The target is the PARK2 co-regulated protein.

Target sequence: MVEIEKLDYHHYLPLFFDGLCDTTHPYDFFARQGIHDMLEHGGMKILPVIPQLIIPIKNALNTRNKQIICTTLKVLQHLVVSADMVGEALVPYYRQILPVLNIFKNVNVNTGDGIDYSQQKRENIGDLIQETLEIFELYGGEDAFINIKYMIPTYESCIYN

Starting minibinder: SAEHDRRASEILEASVAKMNIVSAQYRADLRNGVSLPAAERKRDRGQAVVFNGIIASLLELDQ

Modelled complex:
């Protein structure tokens, strides 16, 4: 077993996050696998790196590519739960990363009958956005809800989740 | 550093050929009637081997 947690997190975690925009095999796999393994094993090394991850995350979400956005949202959910205080550390950055999600939040609700036959396990991007914002609220501390709501006015609190 | 980044990129690029072999084997398995779950499991193991080699090389680069 290779000890990925021994990598320099300030150098490699942002490098792998830059790859979120890459859809070319095998670089898309390398980015996702590197992120997953570093977050799973990173512990306390993750929190100090958060400021360096914001631009890669912003760029991935601003591609407006549904597949890249869905992958990035799953990465964000993992990031928030990967170490203590990470969710709270993201709150100041919501204004850089959340606004683009307004474009996609209600897509499947509004079209009701939209069908994507290209993949049997296609994720509903609107549901994934809601799920991600709920995790942001749950782990973001007392200021999370108001700051999410400011950026995404249609968001409803998940405290009951 | 720029030098470290270039060498890390070289490690990643060298691993592309190994991934192409894993992909070619996967396509061959499907043509030969291997079930989708079995072919995916074998592909995933091959990909993991290649990726672990990348990480080992990056760790050596940092040493």
């Amino acid at each position: 077993m290779v000890e990925i947690e021994k990598l320099d997190y300030h150098h490699y975690l942002p490098l792998f996050f830059d790859g979120l925009c890459d859809t070319t095999h095998p670089y898309d796999f390398f980015a996702r696998q590197g992120i997953h393994d570093m977050l799973e094993h990173g512990g306390m090394k993750i929190l100090p790196v958060i400021p360096q991850l914001i631009i890669p995350i912003k760029n991935a979400l601003n591609t407006r590519n549904k597949q890249i956005i869905c992958t990035t949202l799953k990465v964000l959910q993992h990031l928030v739960v990967s170490a203590d205080m990470v969710g709270e550390a993201l709150v100041p950055y919501y204004r850089q990363i959340l606004p683009v999600l307004n474009i996609f939040k209600n897509v499947n609700v509004n079209t009701g009958d939209g069908i994507d036959y290209s993949q049997q396990k296609r994720e509903n991007i609107g549901d994934l956005i809601q799920e991600t914002l709920e995790i942001f609220e749950l782990y973001g501390g007392e200021d999370a809800f108001i700051n999410i709501k400011y950026m995404i006015p249609t968001y409803e609190s998940c405290i009951y989740n | 550093s720029a030098e470290h980044d270039r060498r890390a990129s070289e490690i990643l690029e060298a691993s592309v050929a190994k991934m192409n072999i894993v992909s070619a084997q996967y396509r061959a398995d499907l043509r030969n009637g291997v079930s989708l779950p079995a072919a995916e499991r074998k592909r995933d193991r091959g990909q993991a081997v290649v990726f672990n080699g990348i990480i080992a090389s990056l760790l050596e680069l940092d040493q």

All structures and binding changes described here are a computer model's predictions, not experimental observations.

## Round 1: Asn52 and Leu58

Relative to the starting design, the first parent, a binder with asparagine 52 to glutamine and leucine 58 to isoleucine is predicted to bind about the same. Both swaps lie in the binder's second helix and preserve side-chain character. Gln52 still rests against target Val2, while Ile58 keeps target Tyr12 and adds Leu7. Binder His4 loses its hydrogen bond to Tyr12, with no evident net cost. The parent stays.

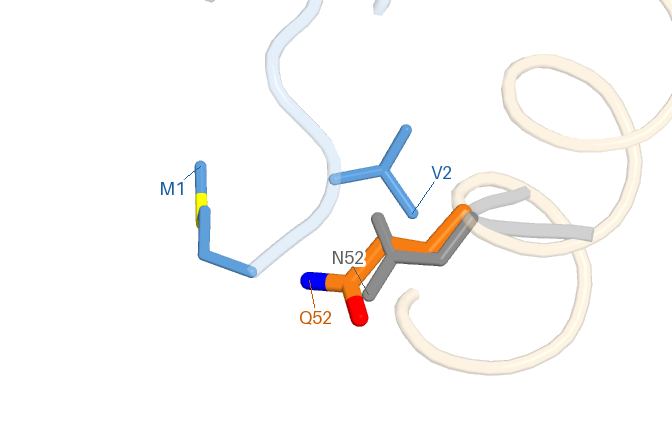
Asparagine 52 to glutamine near target Met1 and Val2, with the old side chain gray, the new one orange and target residues blue. These views use one predicted model apiece and draw its polar contacts as dashes; the discussion ignores those that don't recur across predictions.

## Round 2: Phe51 and Asp62

With phenylalanine 51 to serine and aspartate 62 to alanine included, the binder is expected to fall far short of the parent. Phe51, on the second helix, lies against target Ile4, Phe30, Gln33 and Gly34, and Asp62 hydrogen-bonds to target Tyr12. The variant cannot be placed reliably on the target. Losing either the large ring or the hydrogen bond could be responsible, and neither swap is kept.

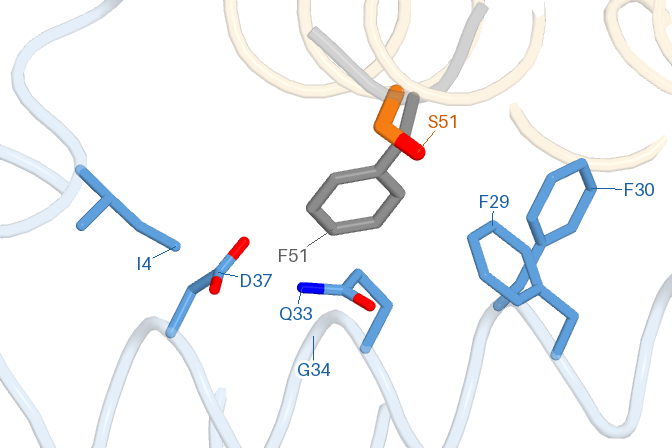
Phenylalanine 51 to serine, with target Ile4, Phe29, Phe30, Gln33, Gly34 and Asp37.

## Round 3: Asp5 and Phe51

With aspartate 5 to glutamine and phenylalanine 51 to methionine in place, predicted binding is weaker than the parent's. On the first helix, Asp5 hydrogen-bonds to target His11, whereas Gln5 only grazes target Leu15. Met51 keeps target Phe30 and Gln33 and gains Phe29, but misses Ile4 and Gly34. A flexible chain may cover this patch less well than a flat ring, though the lost hydrogen bond could also count. Both swaps are dropped.

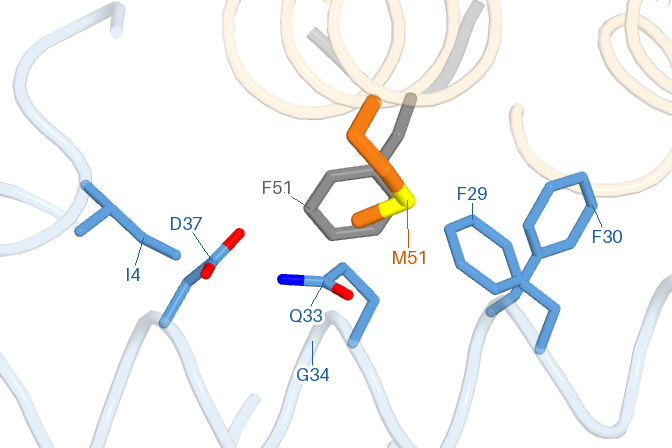
Phenylalanine 51 to methionine, with target Ile4, Phe29, Phe30, Gln33, Gly34 and Asp37.

## Round 4: Leu59 and Asp62

Taking the parent as the baseline, leucine 59 to alanine with aspartate 62 to glutamate lowers predicted affinity. Leu59 touches target Lys6 and Leu7, but alanine reaches only Lys6. Glu62 keeps the hydrogen bond to target Tyr12 and adds Leu7, yet brings its negative charge close to target Asp8. Binder Asn52 and Ile55 also leave target Val2, Ile55 meets Glu3, and Phe51 leaves Ile4. Repulsion and thinner packing are both plausible causes. The parent is unchanged.

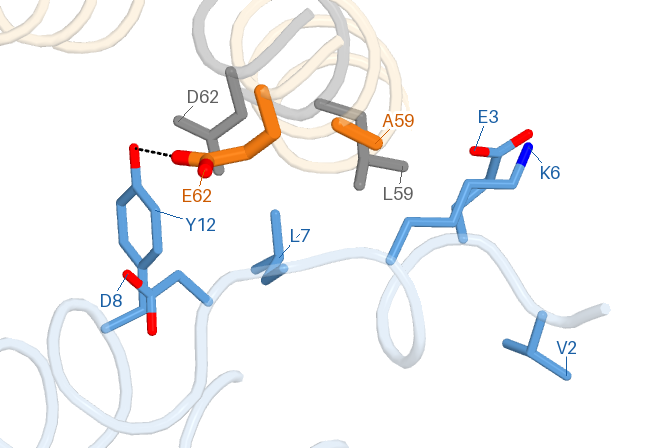
Leucine 59 to alanine and aspartate 62 to glutamate, with target Val2, Glu3, Lys6, Leu7, Asp8 and Tyr12.

## Round 5: Leu12 and Glu13

Following leucine 12 to isoleucine and glutamate 13 to glutamine, modelled binding is essentially unaltered. Ile12, in the first helix, keeps leucine's contact with target Phe30 and adds Tyr27. Residue 13 only brushes Tyr27, charged or neutral. This edge of the interface seems to tolerate conservative changes, but neither is carried forward.

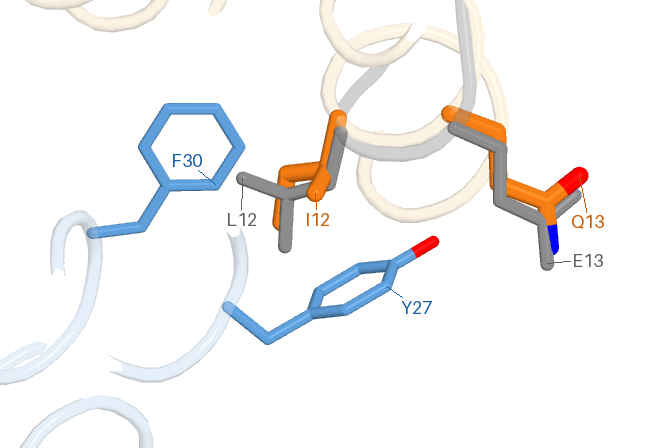
Leucine 12 to isoleucine and glutamate 13 to glutamine, with target Tyr27 and Phe30.

## Round 6: Gln47 and Leu59

Compared with the parent, glutamine 47 to glutamate with leucine 59 to valine is predicted to bind about equally well. Glu47, on the second helix, lies against target Phe29 as glutamine does, and Val59 holds both target Lys6 and Leu7. The shifts around target Val2, Glu3 and Ile4 from round 4 recur, so they probably do not explain that round's decline by themselves. The parent stays.

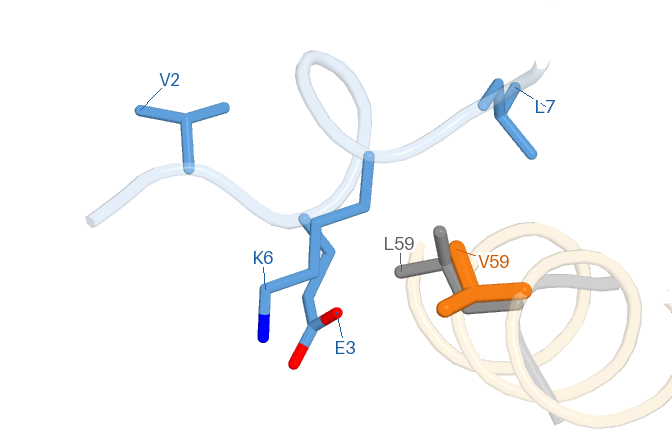
Leucine 59 to valine, with target Val2, Glu3, Lys6 and Leu7.

## Round 7: Val16 and Phe51

As long as it carries valine 16 to alanine and phenylalanine 51 to leucine, the binder is expected to underperform the parent. Ala16, in the first helix, preserves valine's contacts with target Pro26 and Tyr27, and binder Val50 picks up target Phe30. Leu51 behaves like Met51, gaining target Phe29 while giving up Ile4 and Gly34. The repeated pattern suggests that hydrophobicity alone cannot replace the ring. The pair is discarded.

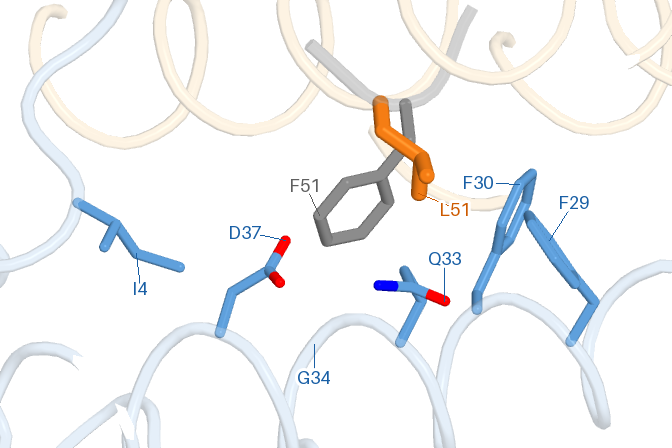
Phenylalanine 51 to leucine, with target Ile4, Phe29, Phe30, Gln33, Gly34 and Asp37.

## Round 8: Met19 and Leu59

With methionine 19 to leucine and leucine 59 to isoleucine in place, computed binding is much weaker than the parent's. Met19 extends from the first helix to target Pro26, Phe29 and Phe30, and Leu59 meets target Lys6 and Leu7. No dependable complex emerges for the variant. Branched leucine may fit poorly where methionine can bend, but the swap at 59 could equally be involved. Neither is kept.

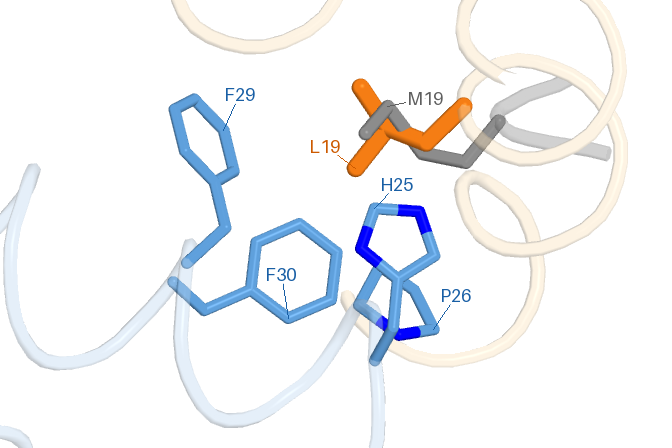
Methionine 19 to leucine, with target His25, Pro26, Phe29 and Phe30.

## Round 9: His4 and Leu61

Against the parent, histidine 4 to glutamate with leucine 61 to proline sharply lowers predicted affinity. His4 hydrogen-bonds to target His11 and Tyr12, while Leu61 hardly reaches Tyr12. The variant's position on the target is uncertain. Glutamate removes the ring and adds a negative charge in the vicinity of target Asp8, and proline, lacking a backbone amide hydrogen, may disrupt the end of the second helix. The parent stays.

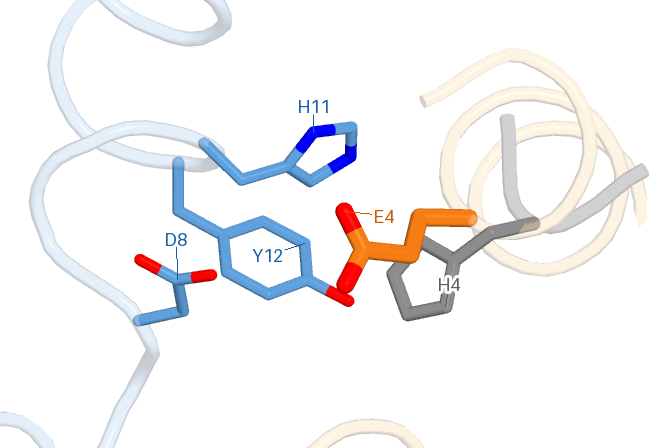
Histidine 4 to glutamate, laid onto the parent's pose, with target Asp8, His11 and Tyr12.

## Round 10: Met19 and Gln47

Following methionine 19 to lysine and glutamine 47 to isoleucine, modelled binding is greatly reduced. Both original residues touch target Phe29, and the variant finds no convincing binding arrangement. Lysine would put a long, charged side chain against the nonpolar target residues Pro26 and Phe30, while isoleucine adds bulk near the backbone at 47. Either might upset the fit, and both are dropped.

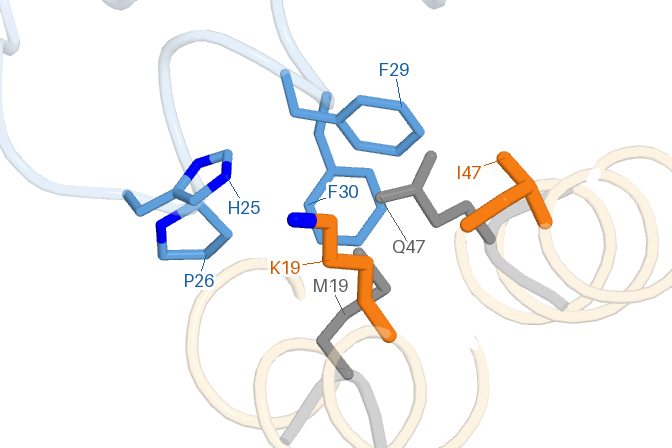
Methionine 19 to lysine and glutamine 47 to isoleucine, with target His25, Pro26, Phe29 and Phe30.

## Round 11: Val16 and Gln47

Relative to the parent, valine 16 to alanine with glutamine 47 to glutamate is predicted to bind better. Ala16 still meets target Pro26 and Tyr27, Glu47 still meets target Phe29, and binder Phe51 loses target Ile4, so the contacts do not explain the gain. Alanine's preference for helices may help. Its presence here also makes Leu51 the likelier liability in round 7. This variant becomes the parent.

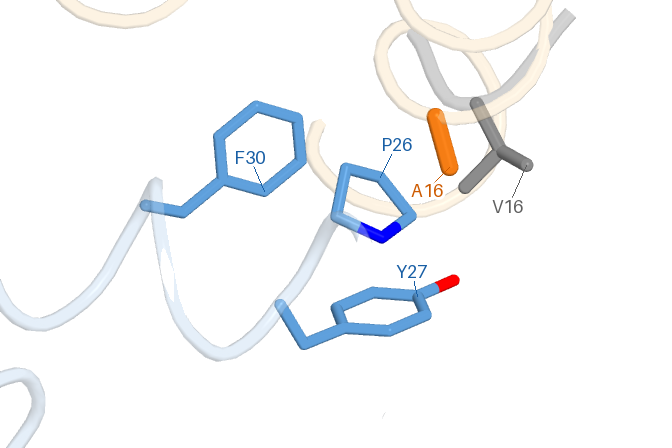
Valine 16 to alanine, with target Pro26, Tyr27 and Phe30.

## Round 12: Phe51 and Leu59

With phenylalanine 51 to alanine and leucine 59 to phenylalanine included, the binder is expected to trail the parent badly. The model cannot dock it with any certainty. A methyl group can hardly cover target Phe30, Gln33 and Gly34 as Phe51 does, and a ring at 59 may crowd target Lys6 and Leu7. Neither swap is retained.

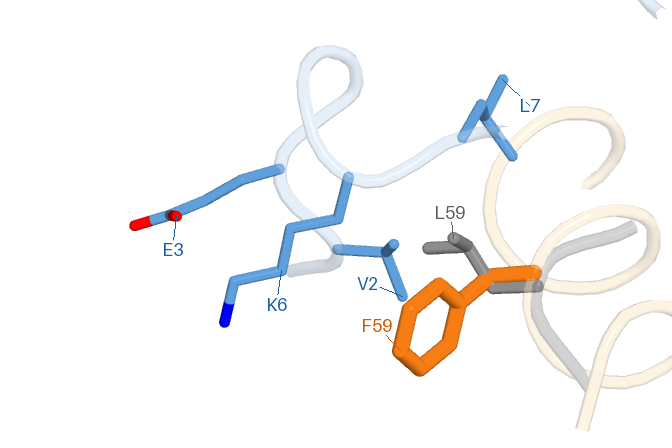
Leucine 59 to phenylalanine, with target Val2, Glu3, Lys6 and Leu7.

## Round 13: Ser15 and Glu47

With serine 15 to isoleucine and glutamate 47 to isoleucine in place, predicted binding is far weaker than the parent's. Ser15, on the first helix, sits against target Phe30, and Glu47 against target Phe29. Again there is no trustworthy model of the complex. Isoleucine may be too bulky at 15, though Ile47 also accompanies the large drop in round 10. An aromatic neighbor apparently does not guarantee room for a branched hydrophobic group. The parent stays.

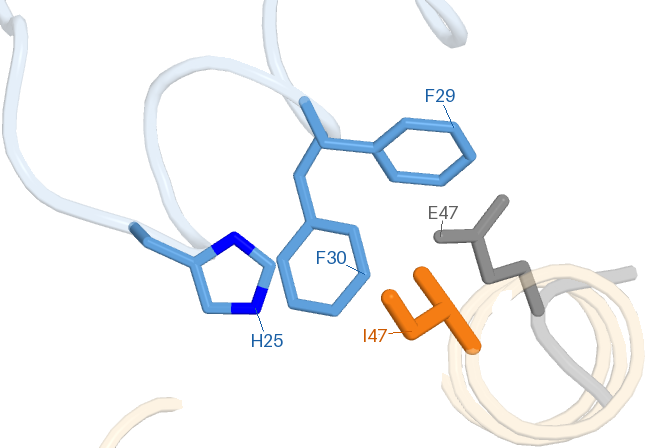
Glutamate 47 to isoleucine, with target His25, Phe29 and Phe30.

## Round 14: Phe51 and Leu59

From the parent's baseline, phenylalanine 51 to leucine with leucine 59 to isoleucine lowers computed affinity steeply. Leu51 retains only target Gln33, losing Phe30 and Gly34, whereas Ile59 still touches target Lys6 and Leu7. The contacts point toward position 51, although Ile59 is also present in round 8 and cannot be cleared. Both swaps are dropped.

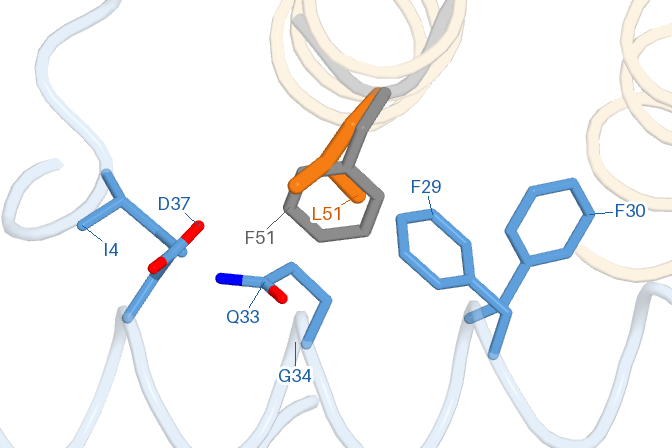
Phenylalanine 51 to leucine, with target Ile4, Phe29, Phe30, Gln33, Gly34 and Asp37.

## Round 15: Met19 and Ile54

Following methionine 19 to alanine and isoleucine 54 to leucine, predicted binding is greatly enhanced. Ala19 keeps target Pro26 and Phe30 but releases Phe29, and Leu54, on the second helix, stays against Phe30. Binder Phe51 now reaches target Phe29 and regains Ile4, while binder Asp5 loses its hydrogen bond to target His11. Trimming residue 19 may let the aromatic rings settle together, though Leu54 could contribute as well. Both swaps enter the new parent.

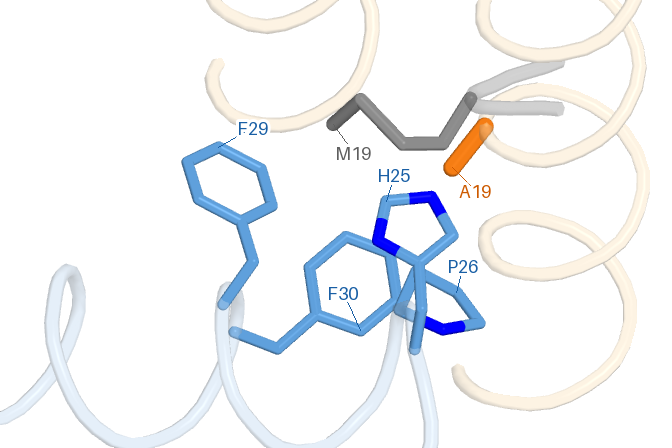
Methionine 19 to alanine, with target His25, Pro26, Phe29 and Phe30.

## Round 16: Ala19 and Asn20

Relative to the parent, alanine 19 to methionine with asparagine 20 to leucine is predicted to bind much worse. Met19 reclaims target Phe29, and binder Phe51 loses it. Leu20 leans on target Pro26, where asparagine only skims His25 and Pro26. Since Leu54 remains, the reversal supports the idea that a small residue 19 makes room for Phe51, although Leu20 may share the cost. The parent stays.

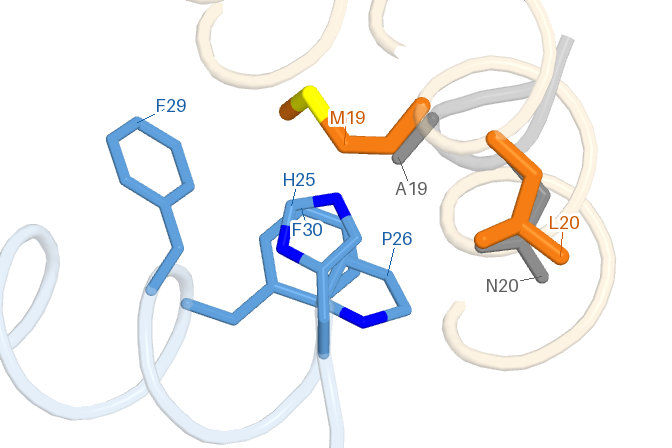
Alanine 19 to methionine and asparagine 20 to leucine, with target His25, Pro26, Phe29 and Phe30.

## Round 17: Ala8 and Ser9

With alanine 8 to valine and serine 9 to alanine included, the binder is expected to outbind the parent. Ala8, in the first helix, just grazes target Tyr12, and Val8 extends this light contact to His11 and Leu15. Residue 9 has no consistent target contact either way. These small changes leave the gain largely unexplained, though valine may fill a little space and alanine may steady the helix. Both swaps are kept.

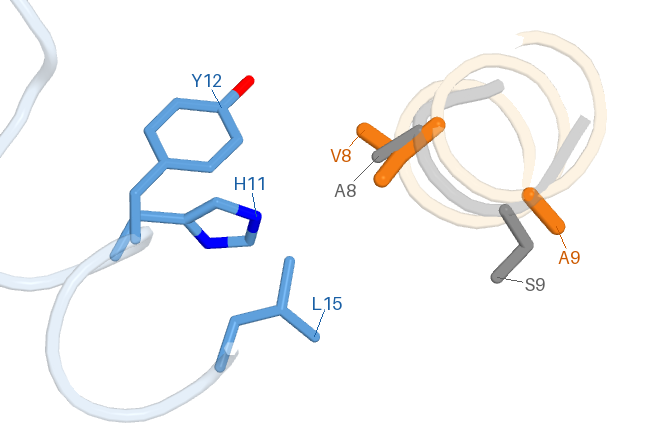
Alanine 8 to valine and serine 9 to alanine, with target His11, Tyr12 and Leu15.

## The resulting design

The round 17 variant is the best overall, with a confidently modelled interface and predicted binding far stronger than the starting design's. It carries Val8, Ala9, Ala16, Ala19, Glu47 and Leu54.

Final sequence: SAEHDRRVAEILEASAAKANIVSAQYRADLRNGVSLPAAERKRDRGEAVVFNGLIASLLELDQ

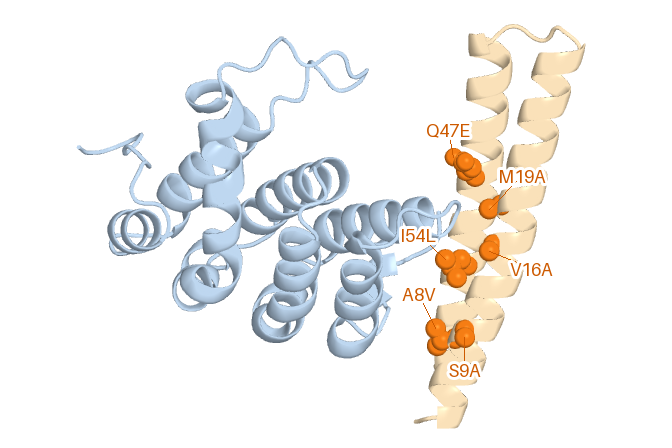
The final complex, with the target pale blue, the binder pale orange and side chains that differ from the start as orange spheres.

## What the target wants

The predictions favor close packing around target Phe29 and Phe30, though paired swaps make each single-position preference an inference. Binder Phe51 is central, spanning both rings along with target Ile4, Gln33 and Gly34, and every variant that replaces it fares worse. The favored surroundings are small binder residues on the first helix (Ser15, Ala16 and Ala19, facing target Pro26, Tyr27 and Phe30), aliphatic Val50 and Leu54 against Phe30, and glutamate or glutamine at 47 against Phe29. Binder Ser23 adds a hydrogen bond to target His25.

Farther along, the favored designs use binder Ile55, Leu58 and Leu59 to cover target Val2, Ile4, Lys6, Leu7 and Tyr12. Binder Asp62 hydrogen-bonds to Tyr12, and binder His4 rests on target His11. Isoleucine at 58 and valine at 59 appear tolerated.

The predictions argue against losing the ring at binder position 51, long or bulky side chains at 15 and 19, and isoleucine at 47. More tentatively, they disfavor alanine, isoleucine or phenylalanine at 59, proline in the second helix, and negative charge reaching toward target Asp8.